# Mutating a minibinder against a CBS domain-containing protein

The target is a CBS domain-containing protein from Clostridiaceae.

Target sequence: MLVKTIILPKKDLITVTSDTTIGRALEIMDQNKFLSIPVVDGEYFKGSIAQDIIYKFYFEKGADKKSLLEDFSVSHLLTKSIPKINLYEEVEKAVGLLEETHVSFVAVVDEFDKFVGILTHHAVFEQYTNVFGLNKGERMAVTAYDVPGQISRLSKILTENQADIISFVVIDPKSVTDVREIVVRMKTKNLEIIKEKVKAAGFKVV

Starting binder sequence: MSDEDEVELLAENLSGEDFEEAILSYRDPKRLQRFVNRYSPDGNRNYSDEALERFARALLRRLLKLLRSVKRR

Modelled complex:
């Protein structure tokens, strides 16, 4: 799955520029209840500015409040270490960046380094919901020994009992080589009967 | 154990079905608050934004492990 499918696009974002005053940036954050804002100059991502960084600067300088808010721009307090990822990268890589760097978002760019949007935790969870059909039909999870034909055996039981399969996901537990987890979502009125037949066939229903 | 530690541990140990329900609850702060409270001693805590952020980060770690483990064939 590509990053381009789950971005919050630039056109739907509130951003500021490097030349925006710190006072104006803080006002925008307060009005929208944001803790940070993307900084974009024309078509290019520059970083972010965070409310707590502004307050820390203010406390450390000890100068007149109005002077600090009006005389300094976003460029002075810019956080440049926000990760960037290309539109055509896999979502898994973006999830890794979000997890590893503890940022609130990853900047998304095209092949010319032009800013096209951001990727957030919310977008990742939403896409997981859509791809795996969460909240649709009935869920059954099983563990099975990793031997030939187990997927075929399970699929046959489901089909013979008129389960309409929505999703069928095989999880390879890298720490245990003998056992797989299989998660199935299906439309059926006979879930308990199906579970019993699956157990009778030697699968462990979890 | 702090509230933050409790909810992080909860996220790490959710069953597959409860993990999926946690993901479904993330969009709505009130729904997420109710979800986490199902596992609290009182059922009536007001978890801070920091606690819920740590919960969400733990869910993200599990999702990353899941995505790395998935074979779609």
């Amino acid at each position: 799955m590509l990053v381009k499918t789950i971005i919050l696009p630039k056109k739907d974002l509130i951003t500021v520029t490097s030349d925006t005053t710190i006072g104006r940036a803080l006002e925008i954050m307060d009005q929208n209840k944001f803790l940070s804002i993307p900084v974009v100059d024309g078509e290019y991502f520059k970083g972010s500015i965070a409310q707590d960084i502004i307050y820390k600067f203010y406390f450390e300088k000890g100068a007149d409040k109005k002077s600090l808010l009006e005389d300094f721009s976003v460029s002075h307090l810019l956080t440049k270490s926000i990760p960037k990822i290309n539109l055509y990268e896999e979502v898994e890589k973006a999830v890794g960046l979000l997890e590893e760097t503890h940022v609130s978002f990853v900047a998304v760019v095209d092949e010319f380094d032009k800013f096209v949007g951001i990727l957030t935790h919310h977008a990742v969870f939403e896409q997981y919901t859509n791809v795996f059909g969460l909240n649709k039909g009935e869920r059954m999870a099983v563990t099975a020994y990793d031997v030939p034909g187990q997927i075929s055996r399970l699929s046959k039981i489901l089909t013979e009992n008129q389960a309409d399969i929505i999703s069928f996901v095989v999880i390879d537990p890298k720490s245990v080589t003998d056992v797989r987890e299989i998660v199935v979502r299906m439309k059926t009125k006979n879930l308990e009967i199906i579970k019993e037949k699956v157990k009778a066939a030697g699968f462990k229903v979890v | 154990m702090s509230d933050e530690d409790e909810v992080e541990l909860l996220a790490e140990n959710l069953s597959g079905e409860d993990f999926e329900e946690a993901i479904l609850s993330y969009r709505d702060p009130k729904r997420l608050q109710r979800f986490v409270n199902r596992y609290s001693p009182d059922g009536n805590r007001n978890y801070s934004d920091e606690a819920l952020e740590r919960f969400a980060r733990a869910l993200l770690r599990r999702l990353l492990k899941l995505l790395r483990s998935v074979k779609r064939r």

All structures and binding changes described here are computed predictions, not experimental observations.

## L63->K

Binder L63, in helix 4, becomes lysine. The starting design, our baseline, cannot be placed reliably on the target, so the leucine's partners are unknown. Evaluated for its effect on binding, the mutation is predicted to be unfavorable. The mutant cannot be placed either, leaving no contacts to explain why. We keep L63.

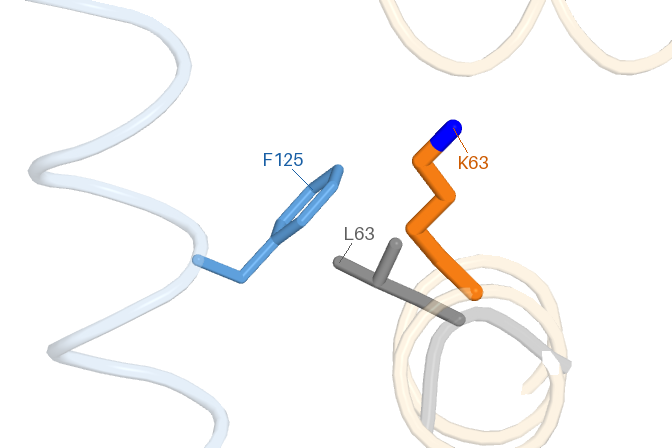
L63->K near target F125, with the old binder overlaid on the new pose (old side chain gray, new one orange, target residues blue). Here and below, any dashes link polar atoms that lie close in one sampled model; the description keeps to bonds found in a majority of the models.

## Y26->F and D49->L

Binder Y26 in helix 2 loses its hydroxyl, and D49 in helix 4 becomes leucine; neither has assignable contacts beforehand. Against the baseline, the prediction comes out better, and both mutations go forward. The binder now docks: F26 lies against target F125 and hydrogen-bonds through backbone to target H122, while L49 meets target K33 and L35. Leucine plausibly suits those aliphatic side chains better than aspartate, but the two effects cannot be separated.

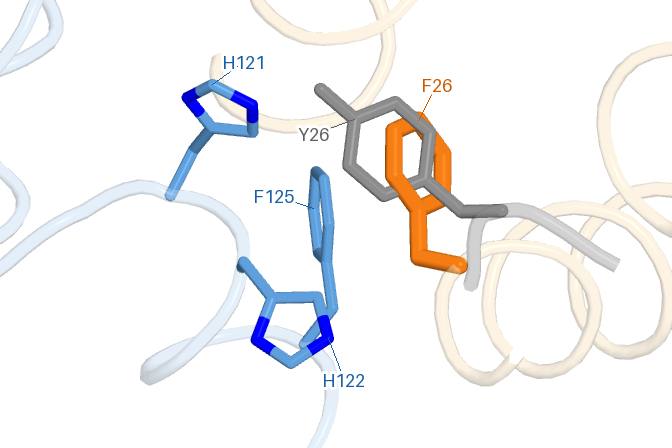
Y26->F with target H121, H122 and F125.

## R61->A

Binder R61, in helix 4, rests against target E99. Following its truncation to alanine, the binder is predicted to bind far more weakly. It no longer has a dependable placement, which suggests that a long, positive side chain beside this glutamate helps to locate the helix. R61 stays.

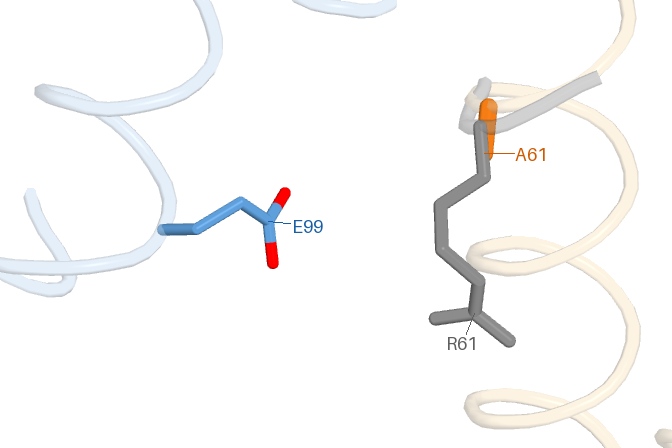
R61->A with target E99.

## G16->D

Binder G16, in helix 2, only grazes target R139. With aspartate installed, the design is expected to be a superior binder, and it becomes the baseline. D16 sits near the like charge of target E181, so its own contacts do not explain the gain. Elsewhere, binder V70 settles against target V169, which may contribute.

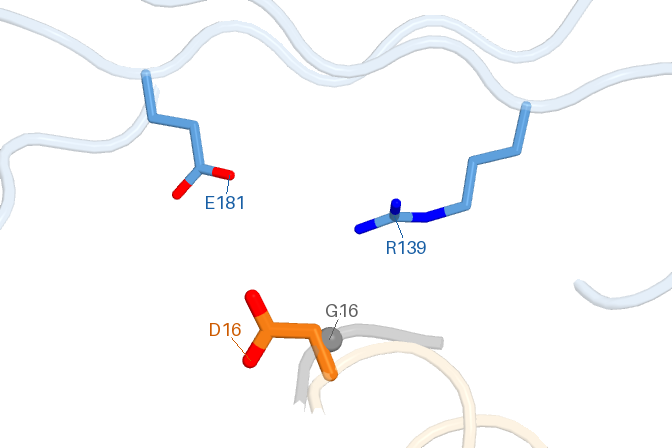
G16->D with target R139 and E181.

## L60->T and L66->I

Both mutations are in helix 4, where binder L60 contacts target V95, L98, E99, H121, V124 and F125, and binder L66 contacts target Y128 and I171. The computed verdict on the pair is strongly favorable, and both are kept.

T60 touches and hydrogen-bonds to target H121, while I66 retains only target I171. Binder E53 gains packing with target L35 and S104 and a hydrogen bond to the latter. Meanwhile, binder E17, I23 and L63 lose target R139, Y128 and F125, respectively. The binder may be reseating, trading some packing for better polar pairing, though neither mutation can take the credit alone.

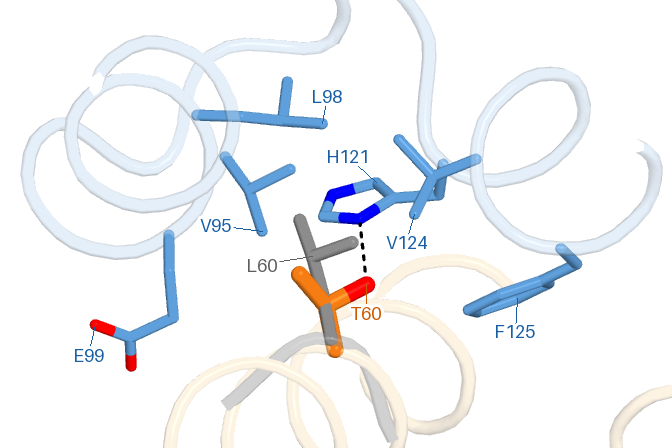
L60->T with target V95, L98, E99, H121, V124 and F125.

## F26->Y and E53->L

Binder F26, against target H122 and F125, reverts to tyrosine, and E53 in helix 4, against target L35 and S104, becomes leucine. Mutant and baseline are predicted to be about equivalent, so the baseline stands. Y26 keeps the same contacts, suggesting that the hydroxyl matters little. L53 preserves the packing but not the hydrogen bond. Binder E50 also loses target L35, while a new hydrogen bond from binder R57 to target H102 may compensate.

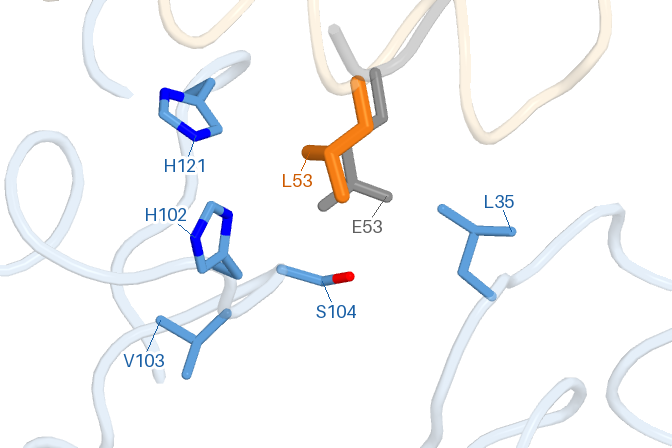
E53->L with target L35, H102, V103, S104 and H121.

## R27->Y and S69->A

Binder R27, in helix 2, forms a salt bridge with target E126 and a hydrogen bond to N130. Binder S69, in helix 4, touches target I171 and D172 and bonds to the latter's backbone. Following mutation to tyrosine and alanine, respectively, modelled binding is far weaker, and the pair is dropped.

Y27 leans on target E126 and T129, and A69 on target D172. The polar links at both sites are gone, a likely cost that a new salt bridge between binder E17 and target R139 does not repay.

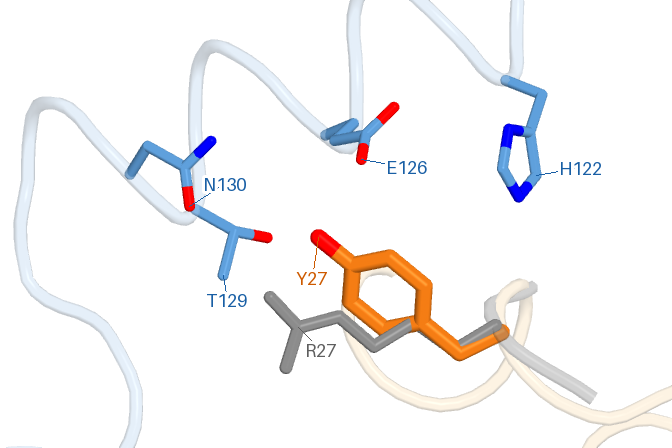
R27->Y with target H122, E126, T129 and N130.

## V70->Q

Binder V70, late in helix 4, just brushes the target strand at V169, V170 and I171. With glutamine in its place, the binder is predicted to improve, and this mutant becomes the baseline. Q70 lies along target V169 and V170 and hydrogen-bonds to the V170 backbone, so its extra reach and amide probably help. Binder D16, E17 and L63 also gain packing with target I171, R139 and F125, respectively, while binder S69 loses its packing and backbone bond with target D172.

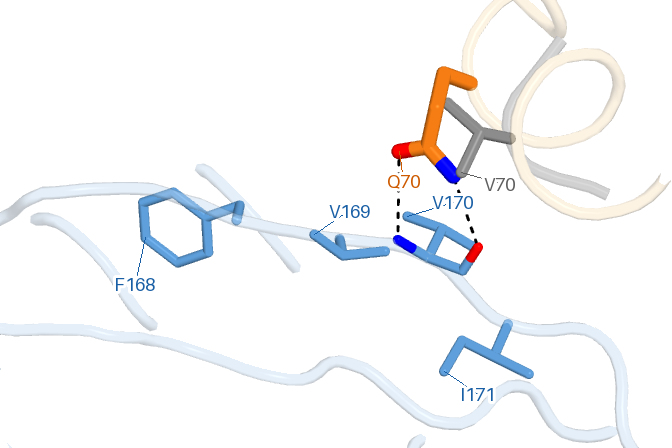
V70->Q with target F168, V169, V170 and I171.

## L9->R and E50->R

Arginine replaces binder L9, in helix 1 with no lasting target contact, and E50, in helix 4 against target L35. The computed call on binding is neutral, and neither is kept. R9 finds no steady partner either, and R50 forms a salt bridge with target D52 without evident net benefit.

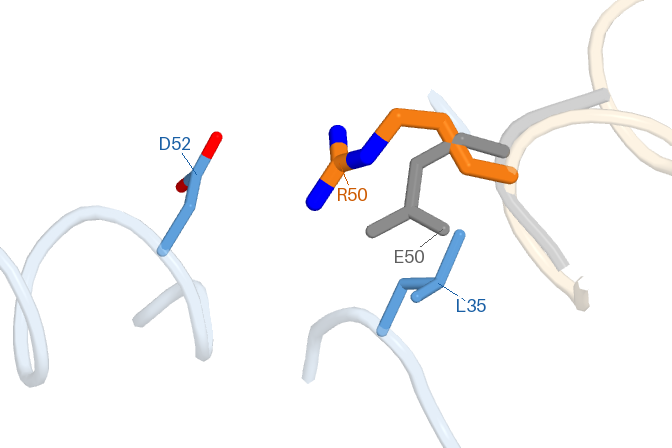
E50->R with target L35 and D52.

## R72->Q

Binder R72, in the terminal loop, forms salt bridges with target D146 and D172 but lies near target R180. Set against the baseline, the glutamine mutant is predicted to bind about equally, so R72 stays. Q72 only skims target D172. Relief of the repulsion may offset the lost bridges, or they may be worth little at a chain end.

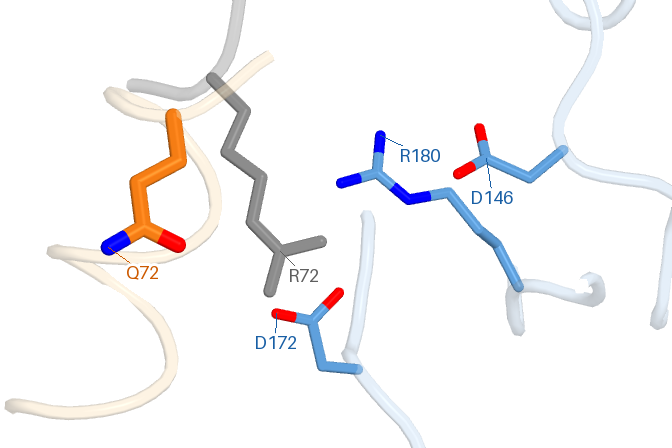
R72->Q with target D146, D172 and R180.

## E50->R

Binder E50, against target L35, now becomes arginine on its own. Following this mutation, predicted binding is about as strong as before, and the baseline is unchanged. R50 scarcely reaches target L35, and the bridge to target D52 does not recur, suggesting that it is not a robust interaction.

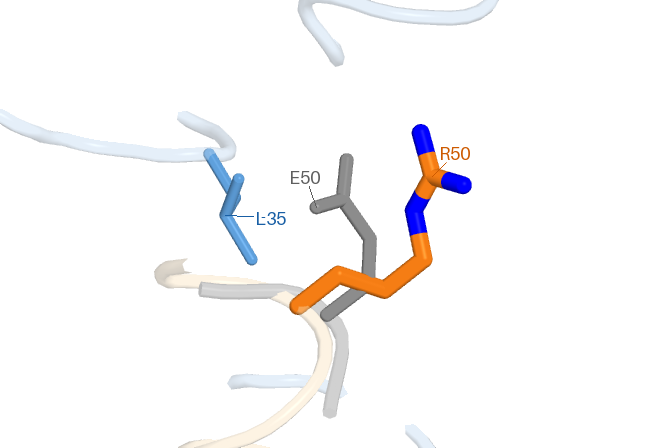
E50->R with target L35.

## I23->D

Binder I23, in helix 2, nestles against target F125 and L134. With aspartate installed, the design is expected to be a far inferior binder, and I23 is retained. No reliable docking remains. The likely cause is the cost of stripping water from a carboxylate to set it against nonpolar side chains.

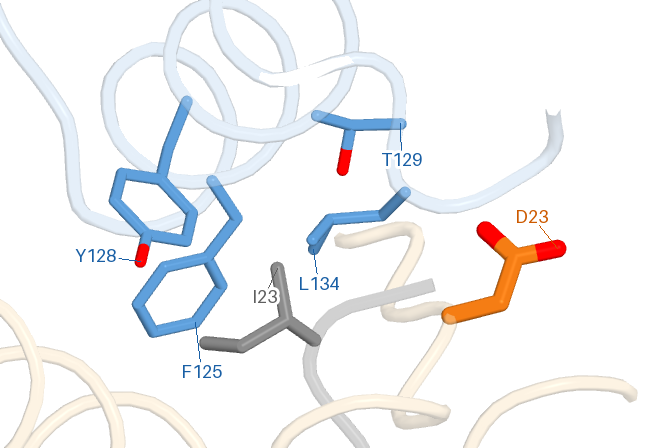
I23->D, overlaid on the baseline's pose, with target F125, Y128, T129 and L134.

## R61->K

Binder R61, which now both contacts target E99 and forms a salt bridge with it, becomes lysine. The predicted effect on binding is neutral, and we keep arginine. K61 holds the packing without the bridge. Taken with the alanine mutant, this suggests that length, perhaps helped by positive charge, matters more than that particular bridge.

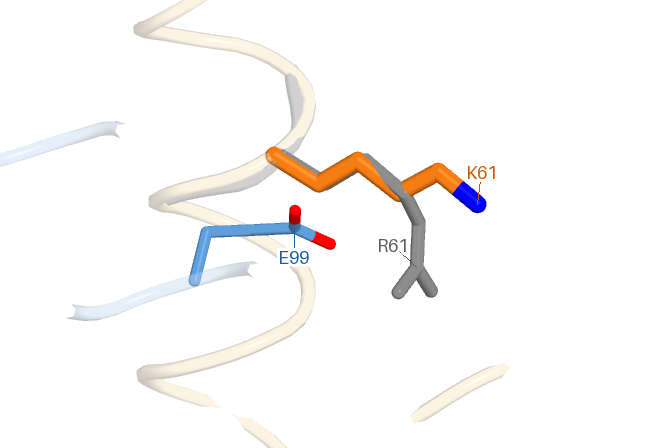
R61->K with target E99.

## F26->L and E53->M

Binder F26, on target H122 and F125, becomes leucine, and binder E53, on target L35 and S104, becomes methionine. Relative to the baseline, the prediction is far worse, and both are discarded.

L26 still touches target F125 but loses the backbone hydrogen bond, and M53 has no stable contact. Binder R27, L49 and E50 lose their links to target N130, K33 and L35, while binder L67 and R73 pick up target E92 and I151. The binder seems to shift, and either mutation could be responsible.

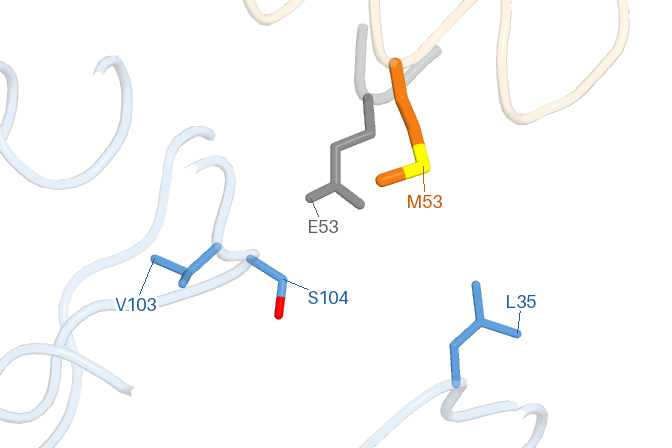
E53->M with target L35, V103 and S104.

## R72->H

Binder R72, bridging target D146 and D172 near R180, becomes histidine. After this mutation, the binder is modelled to hold about as well as before, and the baseline remains. H72 has no persistent target contact, which again suggests that this position adds little overall.

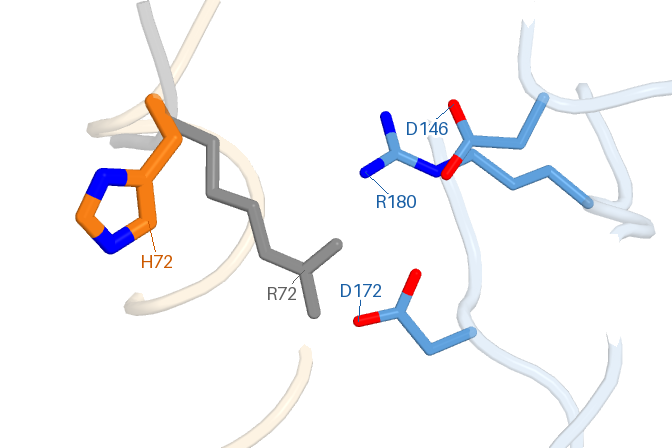
R72->H with target D146, D172 and R180.

## L24->Q and R57->D

Binder L24, in helix 2, contacts target T129, L134 and N135, and binder R57, in helix 4, contacts target H102 and H121. With glutamine and aspartate installed, respectively, the binder is expected to be roughly equivalent, and the pair is not kept.

Q24 retains target T129 and L134, while D57 retains both histidines and hydrogen-bonds to H102. Binder L64 gains target E99, and binder I23 loses target L134. These exchanges may simply balance.

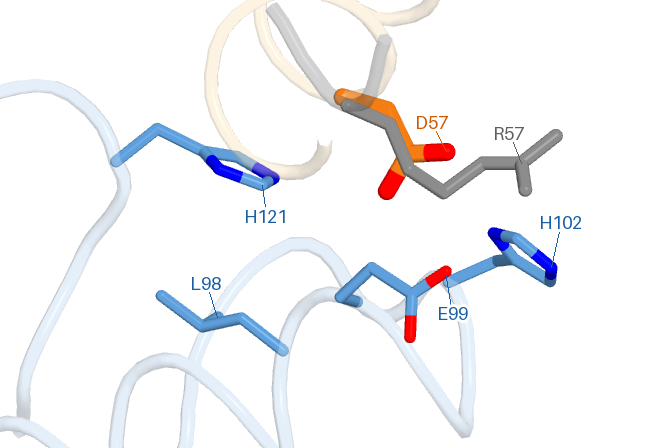
R57->D with target L98, E99, H102 and H121.

## The final design and what the target wants

The best design carries G16->D, Y26->F, D49->L, L60->T, L66->I and V70->Q. It is predicted to bind far better than the start, with a confidently modelled interface.

Final binder sequence: MSDEDEVELLAENLSDEDFEEAILSFRDPKRLQRFVNRYSPDGNRNYSLEALERFARALTRRLLKILRSQKRR

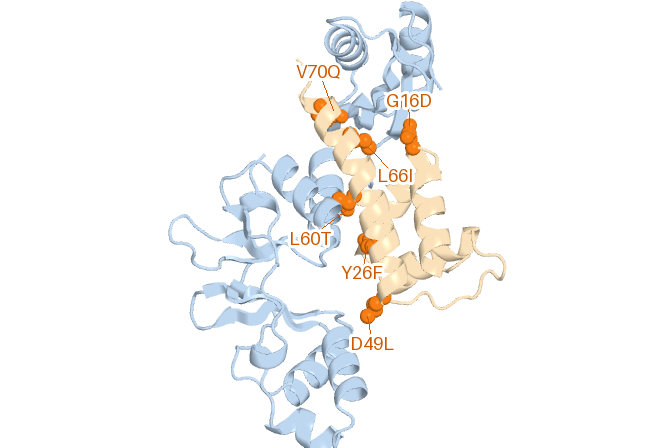
The final complex, with the target pale blue, the binder pale orange and the mutated side chains as orange spheres.

Binder helices 2 and 4 carry most of the interface. On helix 2, the predictions favor a hydrophobic residue at 23 against target F125 and L134. Judging from paired mutations, they also favor an aromatic ring at 26 and arginine at 27, the latter facing target E126 and N130.

On helix 4, they favor a long, basic residue at 61 beside target E99, and glutamine at 70 reaching the target V170 backbone. Leucine at 49, threonine at 60 and isoleucine at 66 are supported only as members of pairs. Elsewhere on the binder, aspartate is preferred to glycine at 16 for unclear reasons, and positions 50 and 72 tolerate the substitutions tried.

The predictions argue against aspartate at binder position 23, alanine at 61, removing the polar links at 27 and 69 together, and combining leucine at 26 with methionine at 53. Lysine at 63 is also disfavored, though it is tested only in a binder with no reliable placement.